A tryptophan lies at the heart of this binding site, among leucines and a proline, with a beta strand alongside and lysine and arginine side chains around the rim. The target is a TonB C-terminal domain-containing protein from a Verrucomicrobiota bacterium, and the sequence may be just one domain of it.

Target: MRAGRRHRTKRYLLVATLQCALFTGCQTLPPQATPGPGSTAVDAAGVQHSATDYPKGQVPWLQDLLHTLGPQYPDQERALHHEGAGRFRVKLDLRSGTVVSVSVLQSTGFKALDECAVVALARWRWKPGRWKAVDIPVRYRIGSPSAGGTPLPNS

Starting design, a 91-residue minibinder: NEEEEEIYEELKKFIEKIKEILEKKGEISEEELDEIFEEVEEEEGGELSEEEIDFYYNVIEFVIQIEEVDIFSPEELVSIFMPKLKKIREQ

Computed backbone of the complex, before any changes:
């Protein structure tokens, strides 16, 4: 079993992402940039929850997640080096756990990126009955991280 | 509890390693994957079952899908996958 399992990895070498950005190695910026706040949820009673309310690895709106679809990063946006972080409110139908709407709480700074996030998030699905909204951060980045991240444009 | 904390740390470590490699290289080599699975087997104290191996490959596939669009931290990814791993190991 052990030896035979090693060869299964060949299928991943060509389907990995095309992120090939050169890493410079210089650390002239603050230490490892932290992502913005993680996901949060509003329960059926209207109470807001954060991950710090729960033991590690036991965030219930993540455990209730049944289906996801990653947003597409459009080639034209990538070629223009459009990067950014946004935050999106996914409103759920309590009876079905399907997405009713997605609104933009914080734009990525680029409308095309926001639209791709909204389209993808609209197809997610949760276990029904517990959550009426989940706020999801989405960050668009190109390639391997570099130590000297460039400030993002306003917009 | 203690078992859940061990599963949490094991899975988090696996995910962090996968994300690190993908961020630096954009792909995972056969040798890197063999090393990662050897580490998991050492922490488990034995060979992984077929279901466990398939589980870890599913985690890798999920992380690859979101590589350019960063949605979940390693800690959040553990919350997504830990219930499935616990169920597999209870069998």
């Amino acid at each position: 079993m052990r030896a035979g399992r090693r060869h299964r990895t060949k299928r991943y070498l060509l389907v990995a992402t095309l992120q090939c950005a050169l890493f410079t190695g210089c650390q002239t910026l603050p230490p490892q940039a932290t992502p913005g706040p993680g996901s949060t949820a509003v329960d059926a009673a209207g109470v807001q929850h954060s991950a710090t309310d729960y033991p590690k690895g036991q965030v219930p709106w993540l455990q209730d997640l049944l289906h996801t679809l990653g947003p597409q990063y459009p080639d034209q946006e990538r070629a223009l080096h459009h990067e950014g972080a946004g935050r999106f409110r996914v409103k759920l139908d309590l009876r079905s756990g399907t997405v009713v709407s997605v609104s933009v709480l914080q734009s990525t700074g680029f409308k095309a990126l926001d639209e791709c996030a909204v389209v993808a998030l609209a197809r997610w699905r949760w276990k029904p009955g517990r959550w009426k909204a989940v706020d999801i951060p989405v960050r668009y980045r190109i390639g391997s991280p570099s130590a000297g991240g460039t400030p993002l444009p306003n917009s | 509890n203690e078992e859940e904390e061990e599963i949490y740390e094991e899975l988090k470590k696996f995910i962090e390693k996968i994300k690190e490699i993908l961020e630096k290289k954009g792909e995972i080599s056969e040798e890197e994957l063999d090393e990662i699975f050897e580490e998991v087997e050492e922490e488990e104290g034995g060979e992984l079952s077929e279901e466990e191996i398939d589980f870890y490959y599913n985690v890798i596939e999920f992380v690859i899908q979101i590589e350019e669009v960063d949605i979940f931290s390693p800690e959040e990814l553990v919350s997504i996958f830990m219930p499935k791993l616990k169920k597999i190991r209870e069998q």

All the structures and binding outcomes here come from computation, and none has been measured.

That tryptophan is the target's W124. The binder meets it with I71 and F72, in the loop between its third and fourth helices, while helix 4 lies across the target's G57 to L65 stretch. Each design below makes a few changes to the best binder so far, called the parent, and is compared with it.

What does E47A/Y57V/E76Q/I80F do to the starting design?

Result: It is predicted to weaken binding sharply, and no reliable bound structure emerges. In the parent, Y57 rests against target R8, T9 and Y12, E76 hydrogen-bonds to target S39, and I80 fits against target L62 and L65. Any of these could be the costly one to disturb.

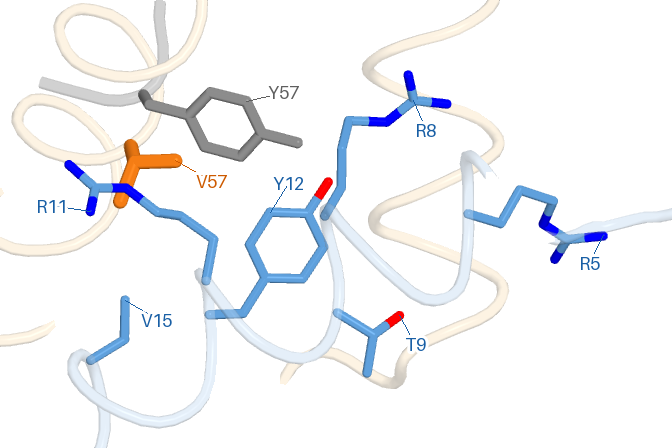
Y57V near target R8, T9 and Y12, with the old side chain gray, the new one orange and target residues blue. Only one of the repeated predictions is pictured each time, with dashes for its possible hydrogen bonds; a bond that most other predictions lack is treated as absent in the text.

How about E4N/E23Q/S29L/I80W?

Result: Affinity is expected to fall. Q23 lacks the charge that paired E23 with target R141, and N4 loses the hydrogen bond to target Q58. The bulky W80 keeps target L65 but trades L62 for T68, so both polar and nonpolar contacts may suffer.

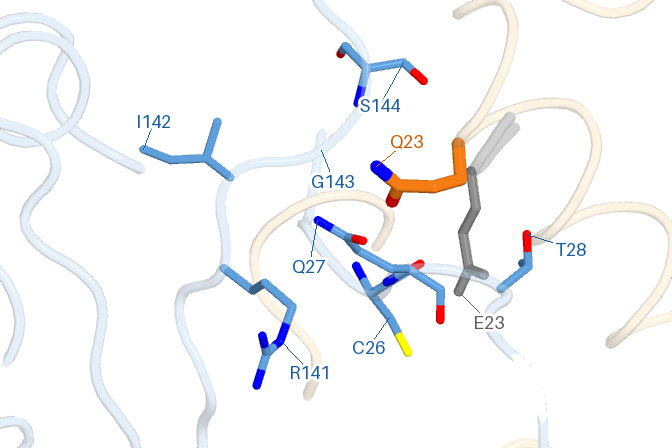
E23Q with target C26, Q27, R141 and S144.

What happens with Y8I/E38D/L48F/E76R?

Result: The set is predicted to be severely damaging, leaving the binder's position uncertain. Y8 had covered target K56 and G57. E76 is replaced again, and arginine cannot accept hydrogen bonds from target S39 as a carboxylate does, which is one plausible cause.

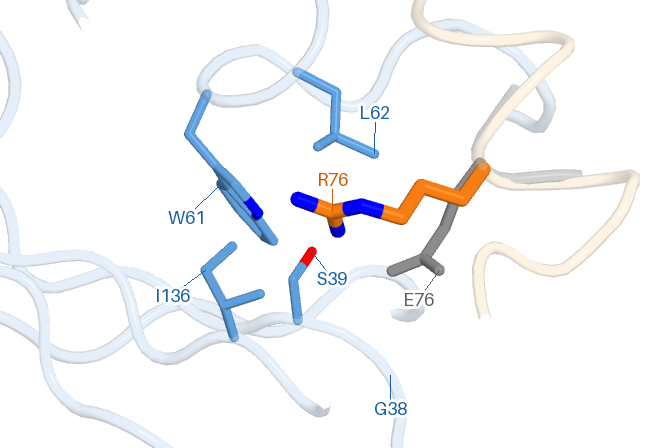
E76R laid onto the parent's pose, near target G38, S39 and L62.

Does E47D/E67R make a difference?

Result: It is predicted to be tolerated, with no gain, so the parent stays. Position 47 has no lasting contact either way, and R67 gives up the contact E67 made with target Q19. That contact appears dispensable.

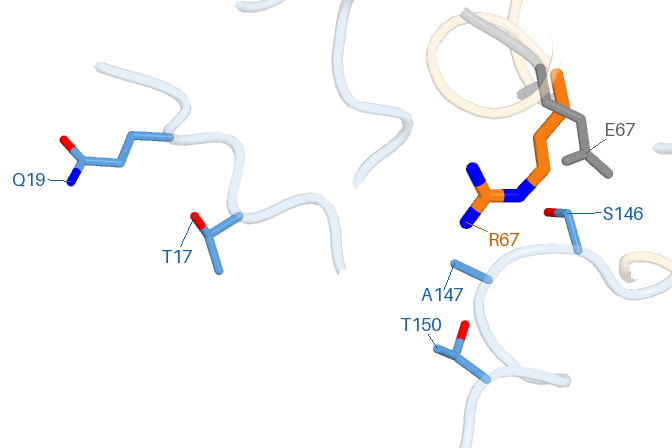
E67R near target T17 and Q19.

What about E50D/E68K?

Result: This pair is expected to enhance affinity and becomes the parent. E68 had a salt bridge to target R78 and a backbone hydrogen bond to target R141. K68 instead lies against target Y73 and R78, bringing like charges together, while D50 only grazes target R6. The binder settles differently, but these contacts do not readily explain the gain.

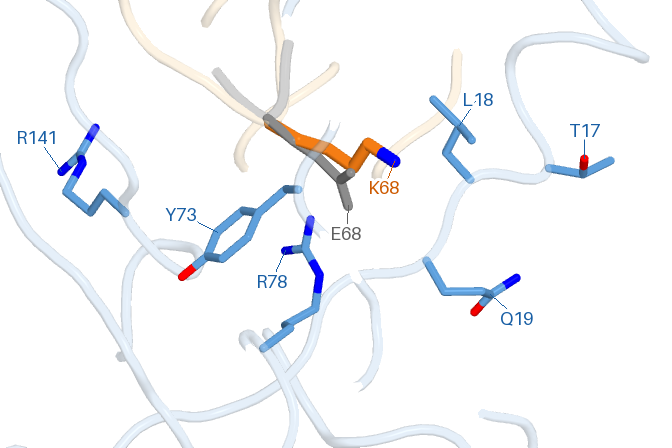
E68K with target Y73, R78 and R141.

Where does F37L/K87E lead?

Result: Predicted binding is essentially unchanged, and the parent is kept. Neither position holds on to the target before or after, which may be why a smaller side chain and a charge reversal both pass.

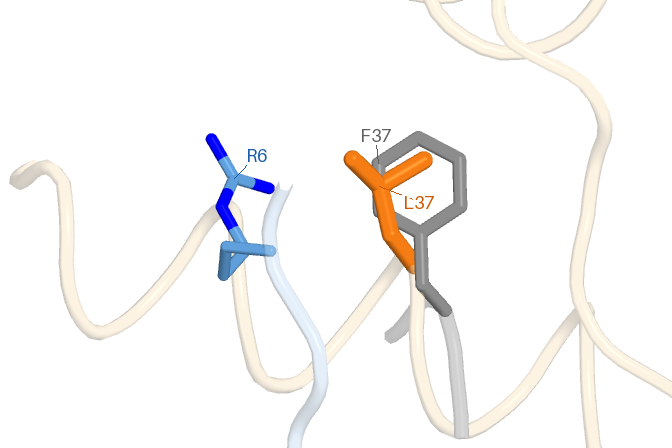
F37L near target R6.

How does K19F/D34E fare?

Result: It is predicted to weaken binding. F19 only brushes target Q32, and position 34 moves from target R5 to T9 and L13. The repositioned binder picks up other contacts with the target's N-terminal segment, so the contacts give no clear reason for the loss.

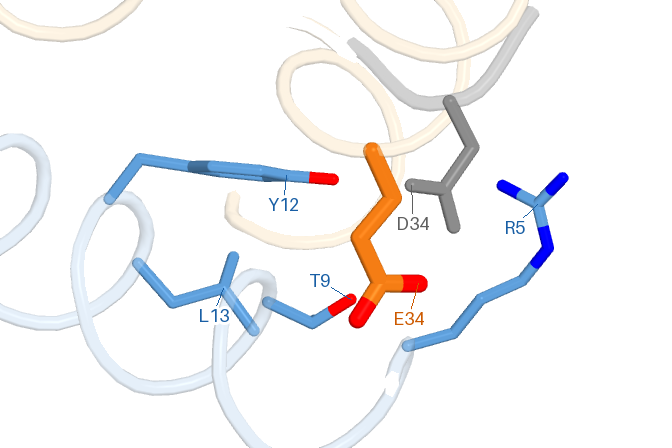
D34E with target R5, T9 and L13.

What comes of E61L/V69I?

Result: These changes are expected to reduce affinity. I69 keeps valine's contacts with target P71 and Y140 and adds Y73, while L61 scarcely reaches the target. The extra methylene might nudge the loop out of its best fit, though the contacts do not show a defect.

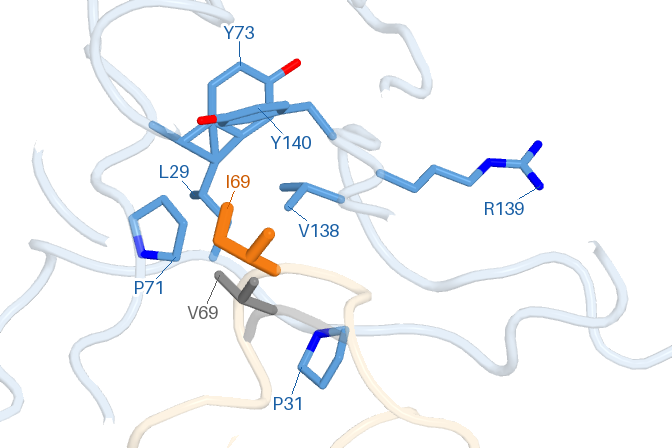
V69I among target P71, Y73 and Y140.

And E38Q/E61D/V69L/D70S?

Result: A large drop in affinity is predicted. Q38 loses a salt bridge to target R2. S70 loses both the salt bridge to target R141 and the backbone hydrogen bond to target R139, which passes to L69. The loop seems to have slipped along the target's strand, perhaps because it has lost a charged anchor and has a larger residue at 69.

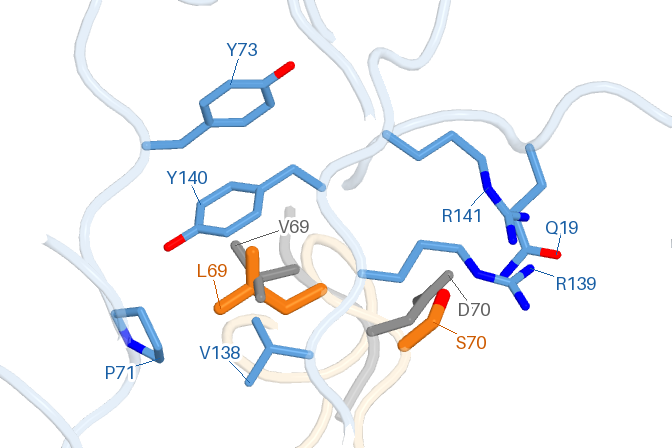
V69L and D70S beside target P71, R139, Y140 and R141.

What is the effect of D54E/Y57W/I60R/F72V?

Result: It is predicted to be highly damaging, and no dependable complex is found. In the parent, F72 spans target L62, L65, W124 and I136, and valine is probably too short to fill that space. Y57, which contacts target Y12, also changes, so F72V cannot take sole blame.

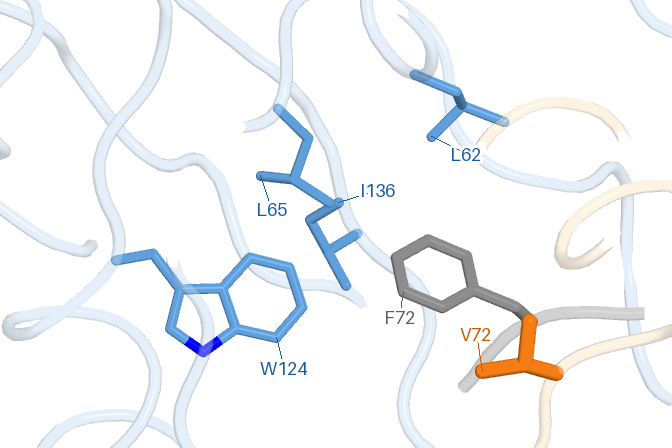
F72V laid onto the parent's pose, among target L62, L65, W124 and I136.

How does the binder respond to L33V/E38R/I53Q/V78F?

Result: Binding is predicted to weaken greatly. R38 gives up the salt bridge to target R2. F78 presses against target G57 as binder Y8 loses its contact there and binder E4 loses its bond to target Q58, suggesting that the new ring crowds helix 1 aside.

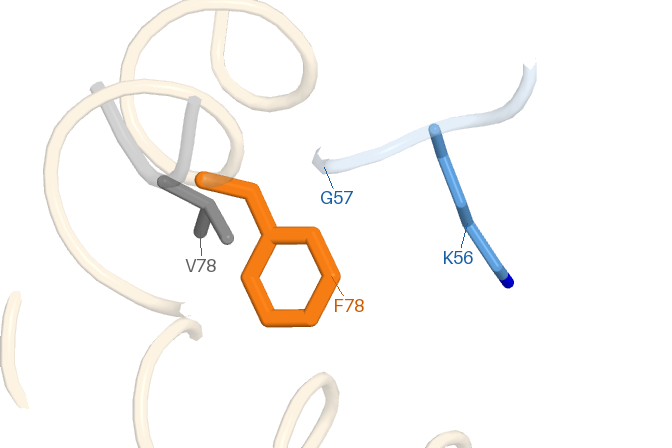
V78F beside target K56 and G57.

What does E27N/D54S/I66F/D70E bring?

Result: It is predicted to be advantageous, and all four changes pass into the new parent. I66 had only skimmed target G70, whereas F66 lies against both G70 and W124. E70 keeps aspartate's links to target R139 and R141, and positions 27 and 54 make no stable contact. Extra aromatic packing on the tryptophan is the likeliest explanation, although F66 is not tested alone.

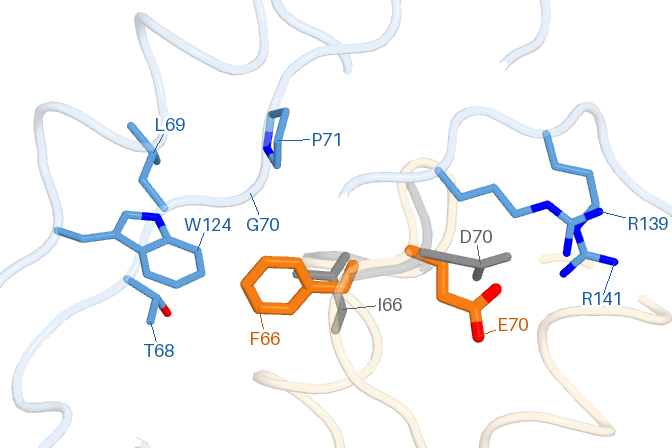
I66F and D70E with target G70, W124, R139 and R141.

Does Y8F/N27E/E38D/V63A alter the picture?

Result: It is predicted to be tolerated without improving on the parent. F8 covers target K56 and G57 as tyrosine did, so the hydroxyl looks unnecessary. D38 gains a salt bridge to target R5, while binder E5 and E9 lose theirs to target K56.

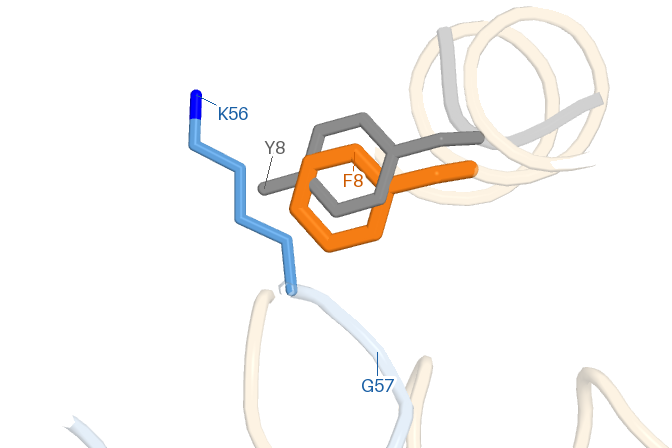
Y8F against target K56 and G57.

What follows from E5D/S29R/F62A/S79V?

Result: Affinity is expected to decline. S79 hydrogen-bonds to the backbone of target Q58 and V59, which valine's side chain cannot do, and the neighboring binder E76 also lets go of target S39. A62 loses the contact with target T68, and the salt bridges from binder positions 5 and 23 disappear. The serine hydroxyl may help seat helix 4, but it is one loss among several.

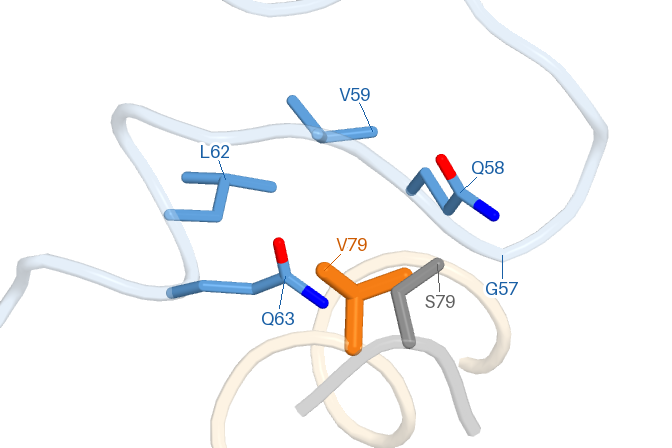
S79V with target G57, Q58, V59 and L62.

How about E30W/I80S?

Result: This pair is predicted to weaken binding substantially. S80 hydrogen-bonds to the backbone of target L62 but abandons isoleucine's nonpolar packing against target L62 and L65. W30 finds target L13 and A16, and binder E23 parts from target R141. New contacts at the periphery apparently cannot make up for these losses.

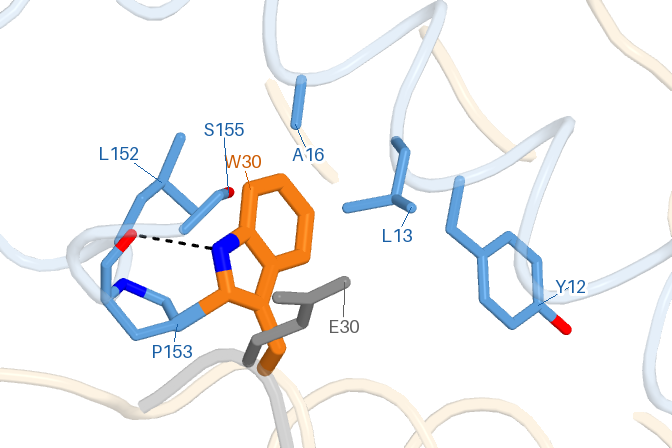
E30W near target L13 and A16, with the parent laid onto the new pose.

What happens with E4D/E5Y/E9D/E70D?

Result: Affinity is expected to stay about level, so the parent is retained. Positions 5 and 9 lose their salt bridges to target K56, while D4 hydrogen-bonds to target Q58. D70 holds target R139 and R141 just as E70 did, suggesting that either acid serves.

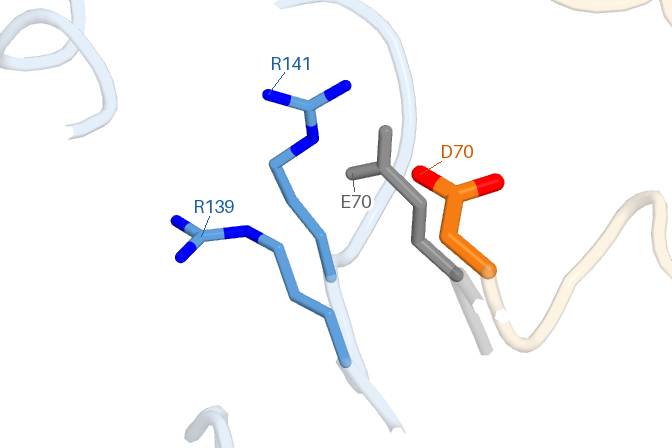
E70D with target R139 and R141.

The best design overall carries E27N/E50D/D54S/I66F/E68K/D70E. It is predicted to bind more strongly than the start, with a confidently modelled interface.

Final design: NEEEEEIYEELKKFIEKIKEILEKKGNISEEELDEIFEEVEEEEGGELSDEEISFYYNVIEFVIQFEKVEIFSPEELVSIFMPKLKKIREQ

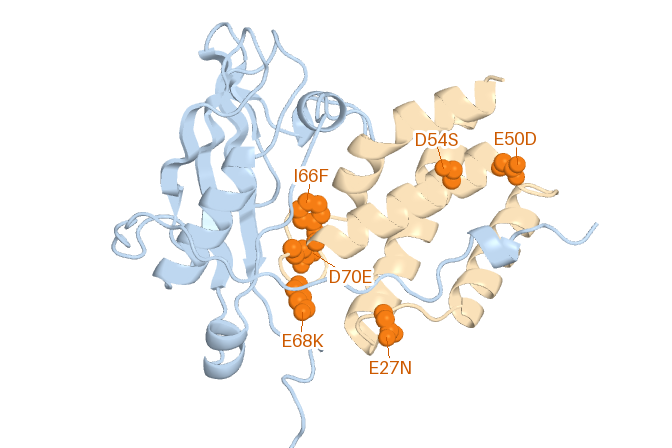
The final complex, with the target pale blue, the binder pale orange and side chains that differ from the start as orange spheres.

So what does this target want? The predictions favor nonpolar cover for its W124 patch, supplied by binder F66, I71 and F72, with I80 against the target's L62 and L65. Designs with a larger aromatic or a serine at 80 all lose predicted affinity, as do those that enlarge V69 or shrink F72. These changes came with others, so each preference is an inference.

Around that core, the predictions favor an acid of either length at binder position 70, pairing with target R141 while its backbone bonds to target R139. They also favor keeping binder E23 for target R141, E76 for target S39, and the small hydroxyl of S79 for the target's Q58 and V59 backbone. Tyrosine or phenylalanine suits binder position 8, and tyrosine is the safest choice at 57. Binder K68 and D50 arrive together with a predicted gain, though why remains unclear.

The salt bridges to target K56 look optional. What the predictions discourage is bulk at binder position 78, removing the polar anchors, and giving up core packing for extra contacts with the target's N-terminal segment.